Recognition of an Eggerthellaceae ABM domain by a nanobody

A surface that mixes hydrocarbon with charge poses a double problem: a binder must cover the nonpolar groups without stripping the charged ones of water and leaving them unpaired. The target here, an ABM domain-containing protein from Eggerthellaceae, presented such a surface, built mostly from helices with a strand alongside.

Target sequence: MIKVVANHVVLESRIDEFLEAGRQMIEASSNDVGNVHYTLNKNVQRGNEFAIIEMWESQEALAAHMESDHFKKYAPLMGSMLVEEPAIDVYEEV

Starting nanobody (VHH): QVQLQESGGGLVQAGGSLRLSCAASGRTENIHDMGWFRQAPGKEREFVAAISLRSGSTNYADSVKGRFTISRDNAKNTVYLQMNSLKPEDTAVYYCAALGFLPGGRYSAYWGQGTQVTVSS

A model of the two together, with the target as the first chain:
């Protein structure tokens, strides 16, 4: 099992736009082969920080997700609304 | 680390054509995909087209299918957007974008400064 935490520090003025693009990314990505979990989560202390929390059956499934049409469409849009580059950490389950 | 430079924008009458170019420079070895987005005044930035630099596979927004064609020249790290049958609704700033894949399953998105396309009736 591969787990991903992708944290996004969103420009305050762009949060609604970010969440709309994020909703579409979540919907499409939840149907990707090998996806176990794909959600967008608000930081409870810092209201402009949102993490995509993902679980994939394999590294190959994660790699295929990153080649998908919805990733190529929504990842650049979501990235354009951030204070800084997303902080992406990838974990193997122990 | 990656710079994207658009060119080819301008003013054209409805029904006309333009060809946009985007050249990537810097640390381009990790770029897998390049594409085009556009933003009309008062609207959100929207997807137009993308191409895989590895496979040549393409994807288009429904609003441009059949009129726009994205292509690549990997030797020059350049992608092109051929825009035919232009409509006033295509008026926007067109931005080049690239996805670079980094070690550990990470990625970065890169953006150009934009080129204006104006389609007059």

Residues are numbered sequentially along each chain, not by an antibody scheme. All structures and binding outcomes were computational estimates, and none was measured. Each mutant was made from the best design so far, the incumbent, and compared with it. Every substitution was in the binder.

1. H32N + L99W + Y107T. In CDR1, H32 only grazed target E67. In CDR3, L99 lay against target F71, K72 and P76, and Y107 against M66, F71, A75 and I88. Predicted affinity fell sharply, and the starting design remained the incumbent. No reliable bound structure emerged. Crowding by tryptophan or loss of the tyrosine ring could have been responsible, but the substitutions were not separated.

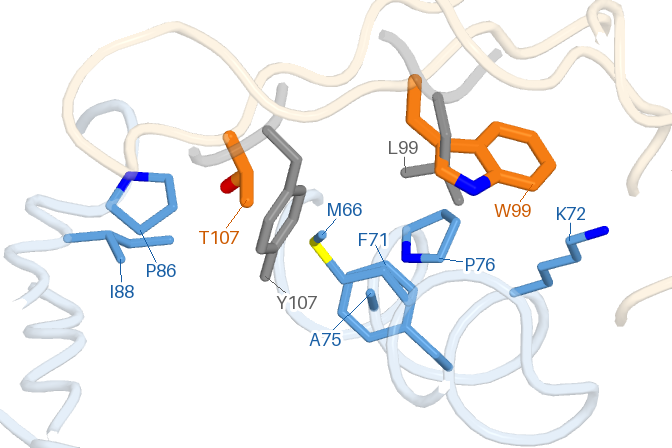
Y107T and L99W near target M66, F71, K72, P76 and I88, with old side chains in gray, new ones in orange and target residues in blue. Each close-up shows one of several predicted models, with close polar atoms joined by dashes; some don't hold up in repeat predictions, and the text doesn't count them.

2. N30S + H32L + R106G. In CDR1, N30 had no stable contact and H32 skimmed target E67, while R106 in CDR3 rested on target I88. With these substitutions, the nanobody was predicted to be a much looser partner, and they were dropped. The complex could not be modelled with confidence. Glycine removes a side chain and frees the backbone, which may have unsettled CDR3, though the CDR1 changes could also have contributed.

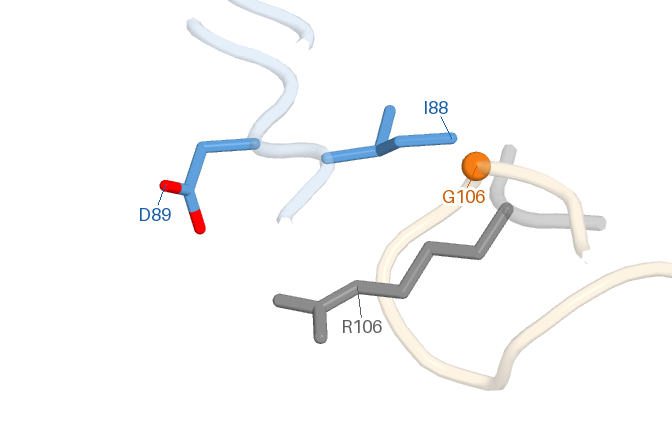
R106G beside target I88 and D89.

3. F101I + G105L. Within CDR3, F101 touched target M66 and F71, whereas G105 hardly reached M66, I88 and V90. Introducing the pair improved predicted binding, and this mutant became the incumbent. I101 kept only M66, but L105 now lay against Q59, L62 and A63 on a target helix. Leucine plausibly covered surface that glycine had left bare, although neither substitution was tested alone.

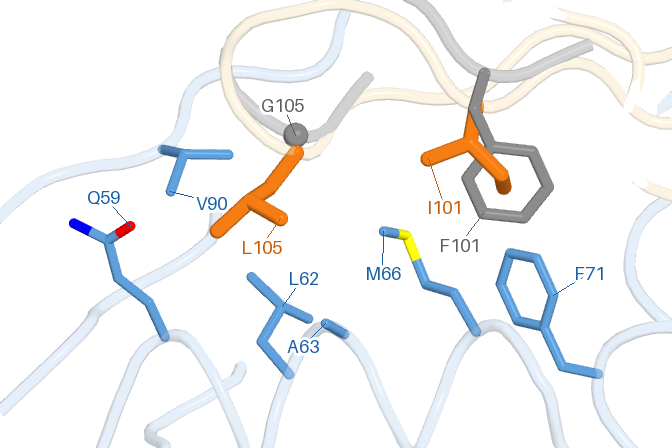
G105L and F101I with target Q59, L62, A63, M66 and F71.

4. S52T + R54K + G104A. In CDR2, S52 brushed target K72 and R54 formed a salt bridge with target E67. G104 in CDR3 was in marginal contact with target V90. Modelled in complex, the mutant seemed a weaker binder and was set aside. T52 gained a hydrogen bond to K72 and A104 added no contact, while K54 had no steady partner and binder L105 lost target A63. Lysine, shorter than arginine, may have failed to reach E67, one possible cost among several.

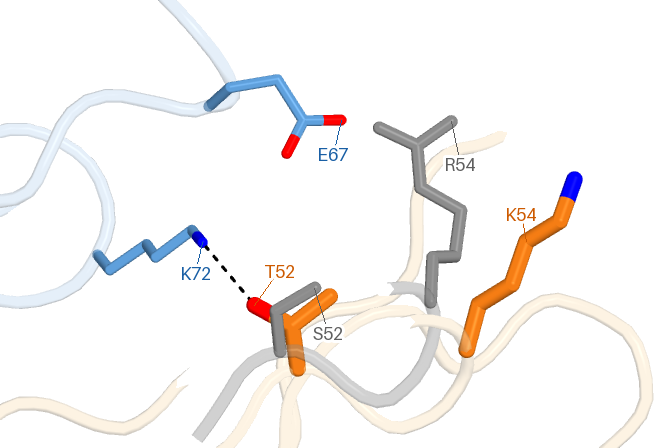
S52T and R54K near target E67 and K72.

5. I101L + L105V + Y107H. These CDR3 positions all met the target: I101 at M66, L105 at Q59, L62 and A63, and Y107 at F71, A75 and I88. Computed affinity dropped steeply, so the incumbent stood. No dependable bound arrangement was found. Valine has less reach than leucine, and histidine is smaller and more polar than tyrosine, so the loop may have covered the nonpolar surface too poorly.

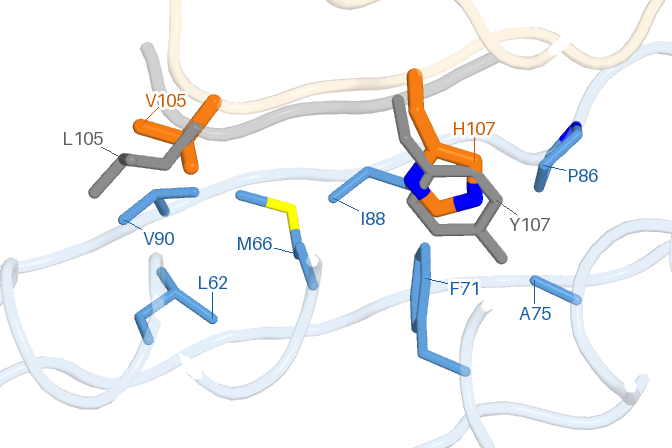
L105V and Y107H among target L62, M66, F71, A75 and I88.

6. Y107W + S108A. Y107 lay on target F71, A75 and I88, and its neighbour S108 only just reached target E85. The target was predicted to hold this mutant about as tightly as the incumbent, which was retained. W107 added target M66 and P86, but A108 made no stable contact and binder L105 lost target A63. The larger ring evidently fitted, perhaps with gains and losses cancelling.

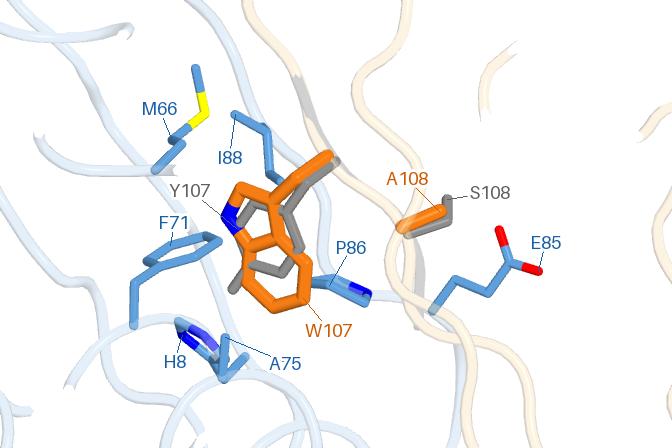
Y107W and S108A with target M66, F71, A75, E85, P86 and I88.

7. A109I. The methyl group of A109, in CDR3, touched target P76. This single substitution brought an improvement in predicted binding and was carried forward. I109 covered both A75 and P76, two small nonpolar helix residues well suited to a branched hydrocarbon. Elsewhere, binder L99 lost target K72, and binder D33 was no longer close to the like charge of target E67. Better packing, perhaps helped by reduced repulsion, was the likely explanation.

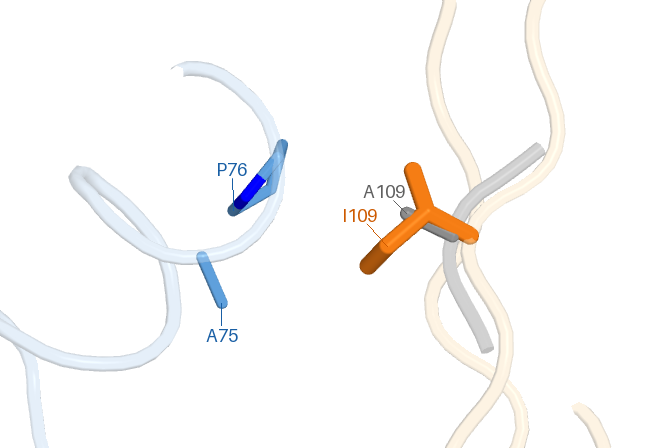
A109I beside target A75 and P76.

8. N59H + G104N + Y107F. N59 in CDR2 rested on target D69, G104 grazed V90, and Y107 met F71, A75 and I88. In the model this seemed a far weaker binder, and it was discarded. Yet H59 and N104 kept their predecessors' contacts, F107 added target M66, and binder R106 gained a hydrogen bond to the backbone of target I88. The contacts did not explain the decline.

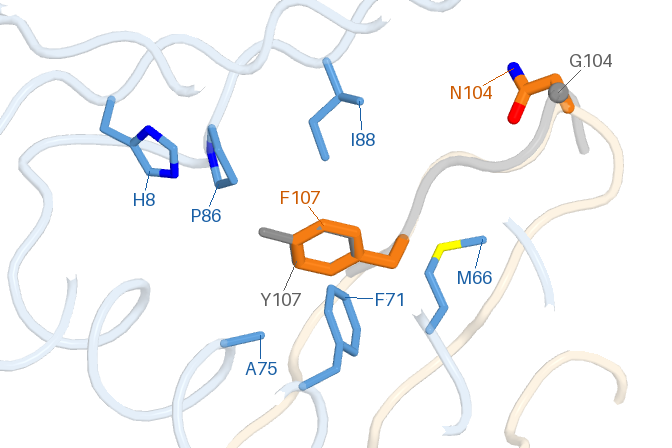
Y107F and G104N with target M66, F71, A75 and I88.

9. H32I. In the incumbent, H32 had no lasting contact with the target. Predicted affinity stayed level, and the substitution was not adopted. I32 settled against target E67, but hydrocarbon cannot pair with a carboxylate, so the new contact was probably worth little.

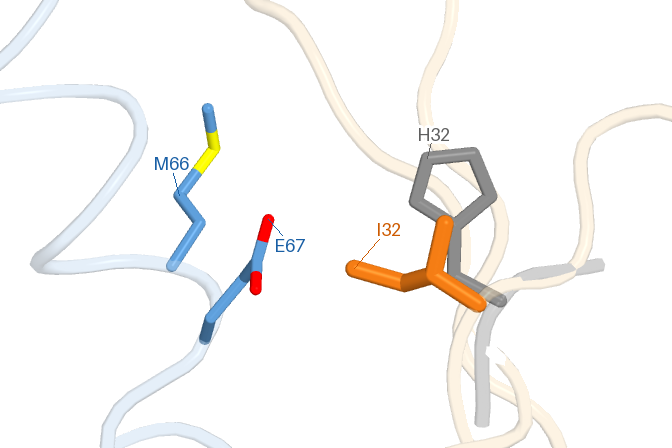
H32I near target M66 and E67.

10. D33F + G100V. D33 in CDR1 lay against target K72 and formed a salt bridge with it, while G100 in CDR3 had no steady partner. The mutant was expected to be neither a tighter nor a looser partner, leaving the incumbent in place. F33 spread over target F71, K72 and P76, whereas V100 made no stable contact. Binder H32 gained a hydrogen bond to target E67 and binder A50 reached K72, but L105 lost target M66 and Y107 lost target A75. New contacts seemed to offset those surrendered.

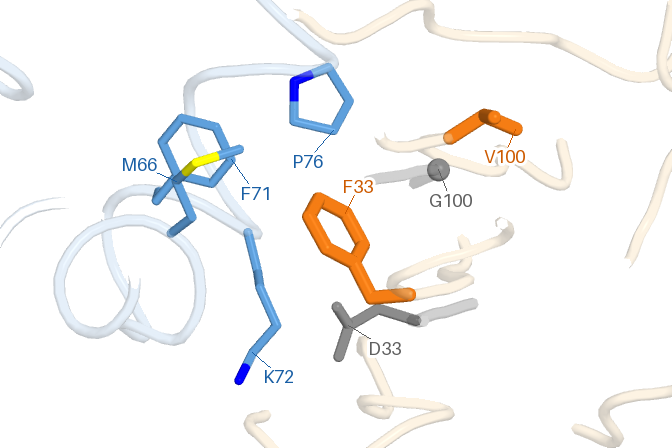
D33F and G100V with target M66, F71, K72 and P76.

11. D33F. Here only the aspartate paired with target K72 was replaced. Introducing phenylalanine gave no clear shift in predicted binding, and the incumbent was kept. The ring again met target F71, K72 and P76, binder H32 and A50 made the same gains, and Y107 again lost target A75. The salt bridge was thus replaceable, probably because packing against a ring, a proline and the lysine's hydrocarbon stem repaid its loss.

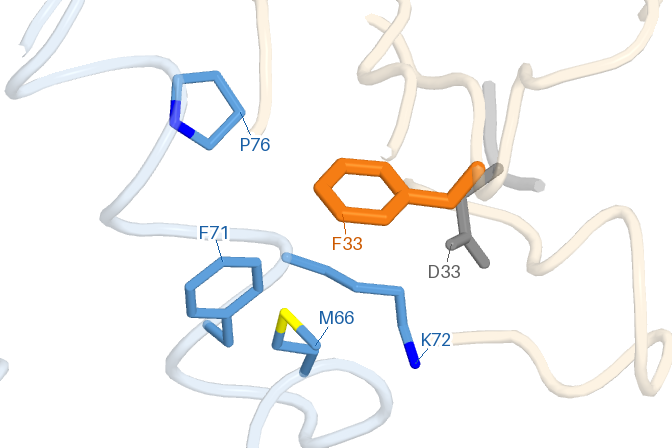
D33F beside target F71, K72 and P76.

12. D33E + R106K. D33 was ion-paired with target K72, and R106 lay on target I88. Both substitutions conserved charge. The modelled mutant appeared a much weaker binder and went no further. K106 still touched I88, but E33 lost the salt bridge and sat near the negative charge of target E67. Unlike phenylalanine, glutamate may have traded the ion pair for repulsion, although a cost from K106 could not be excluded.

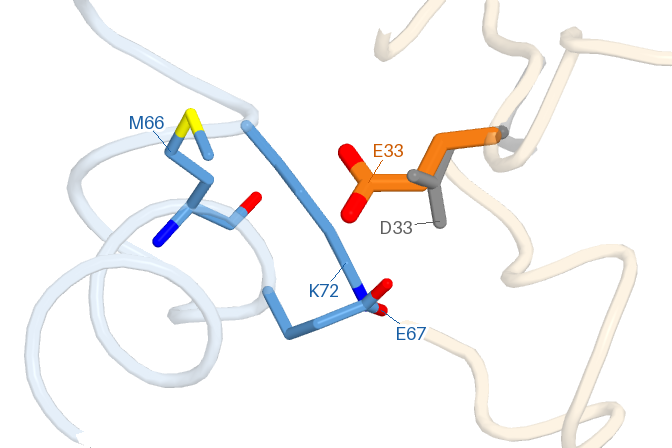
D33E near target M66, E67 and K72.

13. L99I + I101M + Y107K. In CDR3, L99 touched target F71, I101 touched M66, and Y107 covered F71, A75 and I88. Predicted affinity was far lower, and the incumbent held. The new residues kept all those contacts, and I99 added target K72 and P76. The cost may have come from placing lysine's charge against nonpolar residues, or from binder D33 again lying close to target E67.

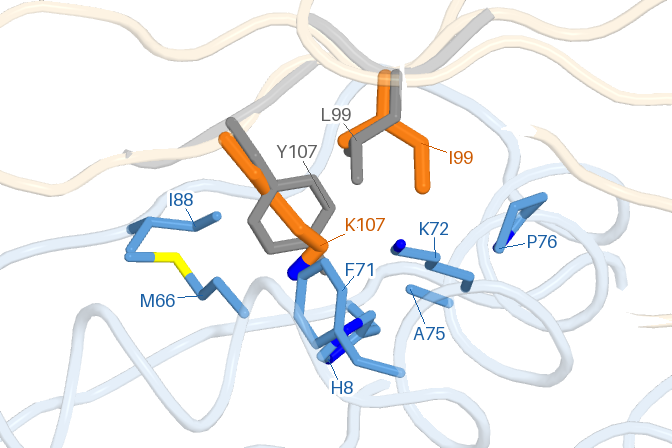
Y107K and L99I with target F71, K72, A75, P76 and I88.

14. L105Y. L105 lay across target Q59, L62, A63 and M66. With tyrosine there, the nanobody was predicted to be an essentially unchanged partner, so leucine stayed. Y105 retained these contacts, reached target V90 and formed a hydrogen bond to Q59, while binder D33 drew near the like charge of target E67. The position apparently had room for a ring but gained little from it.

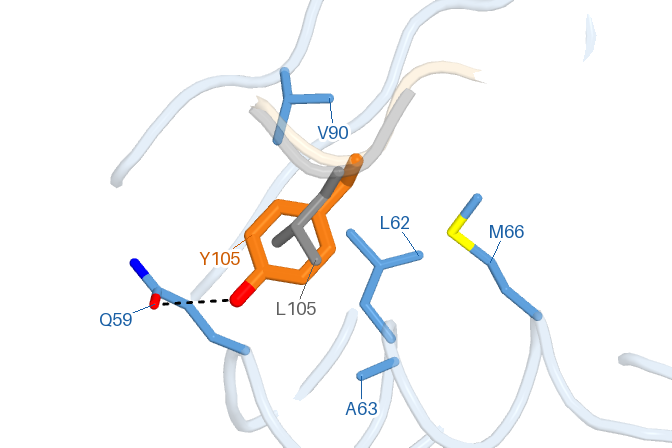
L105Y with target Q59, L62, A63, M66 and V90.

15. R106T. R106 rested on I88 in the target's strand. Introducing threonine left computed binding about where it was, and the incumbent was retained. T106 touched the same isoleucine, suggesting that neither arginine's length nor its charge was required.

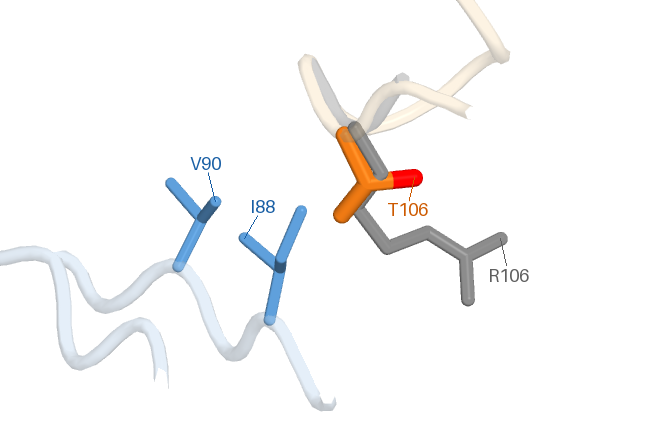
R106T beside target I88 and V90.

16. H32I + D33F + I101L. H32 lacked a stable contact, D33 formed its salt bridge with target K72, and I101 touched target M66. Modelled with the target, this mutant seemed a stronger binder and became the incumbent. I32 and L101 both met M66, and F33 covered F71, K72 and P76. Binder A50 reached K72, and S52 and N59 formed hydrogen bonds to target E67 and the D69 backbone, respectively. Binder R54 lost its salt bridge to E67, L105 lost M66, and Y107 lost A75. Since H32I and D33F had each been neutral alone, the gain probably came from I101L or from cooperation within the new nonpolar cluster.

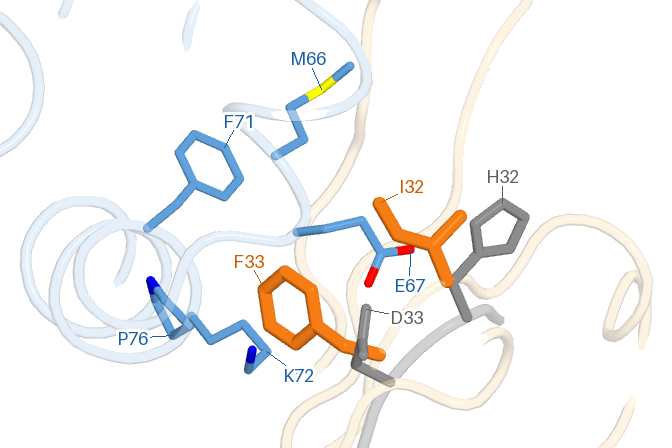
D33F and H32I with target M66, E67, F71, K72 and P76.

17. Y107W. Y107 now touched target F71 and I88. Predicted affinity was flat, and tyrosine was kept. W107 added target M66, but binder I32 and L101 already lay against that residue, so further coverage may have offered little.

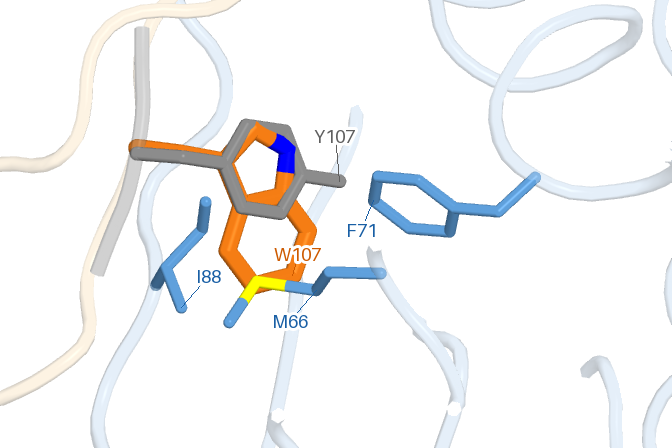
Y107W with target M66, F71 and I88.

The best design was mutant 16, which differed from the start by H32I + D33F + F101L + G105L + A109I. It was predicted to bind far better than the starting nanobody, through a confidently modelled interface.

Final sequence: QVQLQESGGGLVQAGGSLRLSCAASGRTENIIFMGWFRQAPGKEREFVAAISLRSGSTNYADSVKGRFTISRDNAKNTVYLQMNSLKPEDTAVYYCAALGLLPGLRYSIYWGQGTQVTVSS

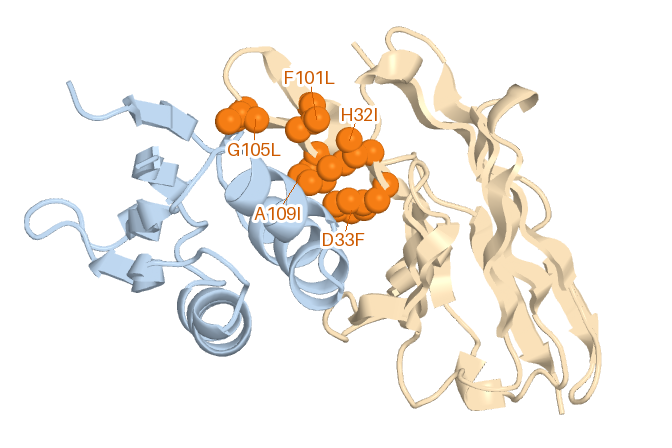
The whole final complex, with the target in pale blue, the binder in pale orange and side chains that differ from the start as orange spheres.

The predictions favored broad nonpolar coverage of the target's helices. Aliphatic side chains at binder positions 32 and 101 met target M66, a phenylalanine at 33 spanned F71, K72 and P76, and leucine at 99 also met F71. Leucine or tyrosine at 105 served the patch at target Q59 and L62. Isoleucine at 109, over target P76, gave the only predicted gain traced to a single substitution. At 107, against target F71 and I88, tyrosine and tryptophan were comparable, whereas 106 accepted either arginine or threonine.

The unchanged framework completed the interface, with binder F37, R45, F47 and W111 against target K73, P76, L77 and S80. Binder S52, N59 and S108 supplied hydrogen bonds to target E67, the D69 backbone and E85, respectively.

The predictions disfavored mutants with threonine, histidine, lysine or even phenylalanine at 107, glycine at 106, valine at 105, or a glutamate at 33 that approached target E67. All of these came with other substitutions, so each was a caution rather than an isolated effect. Neither conserved charge nor extra contacts ensured better predicted binding.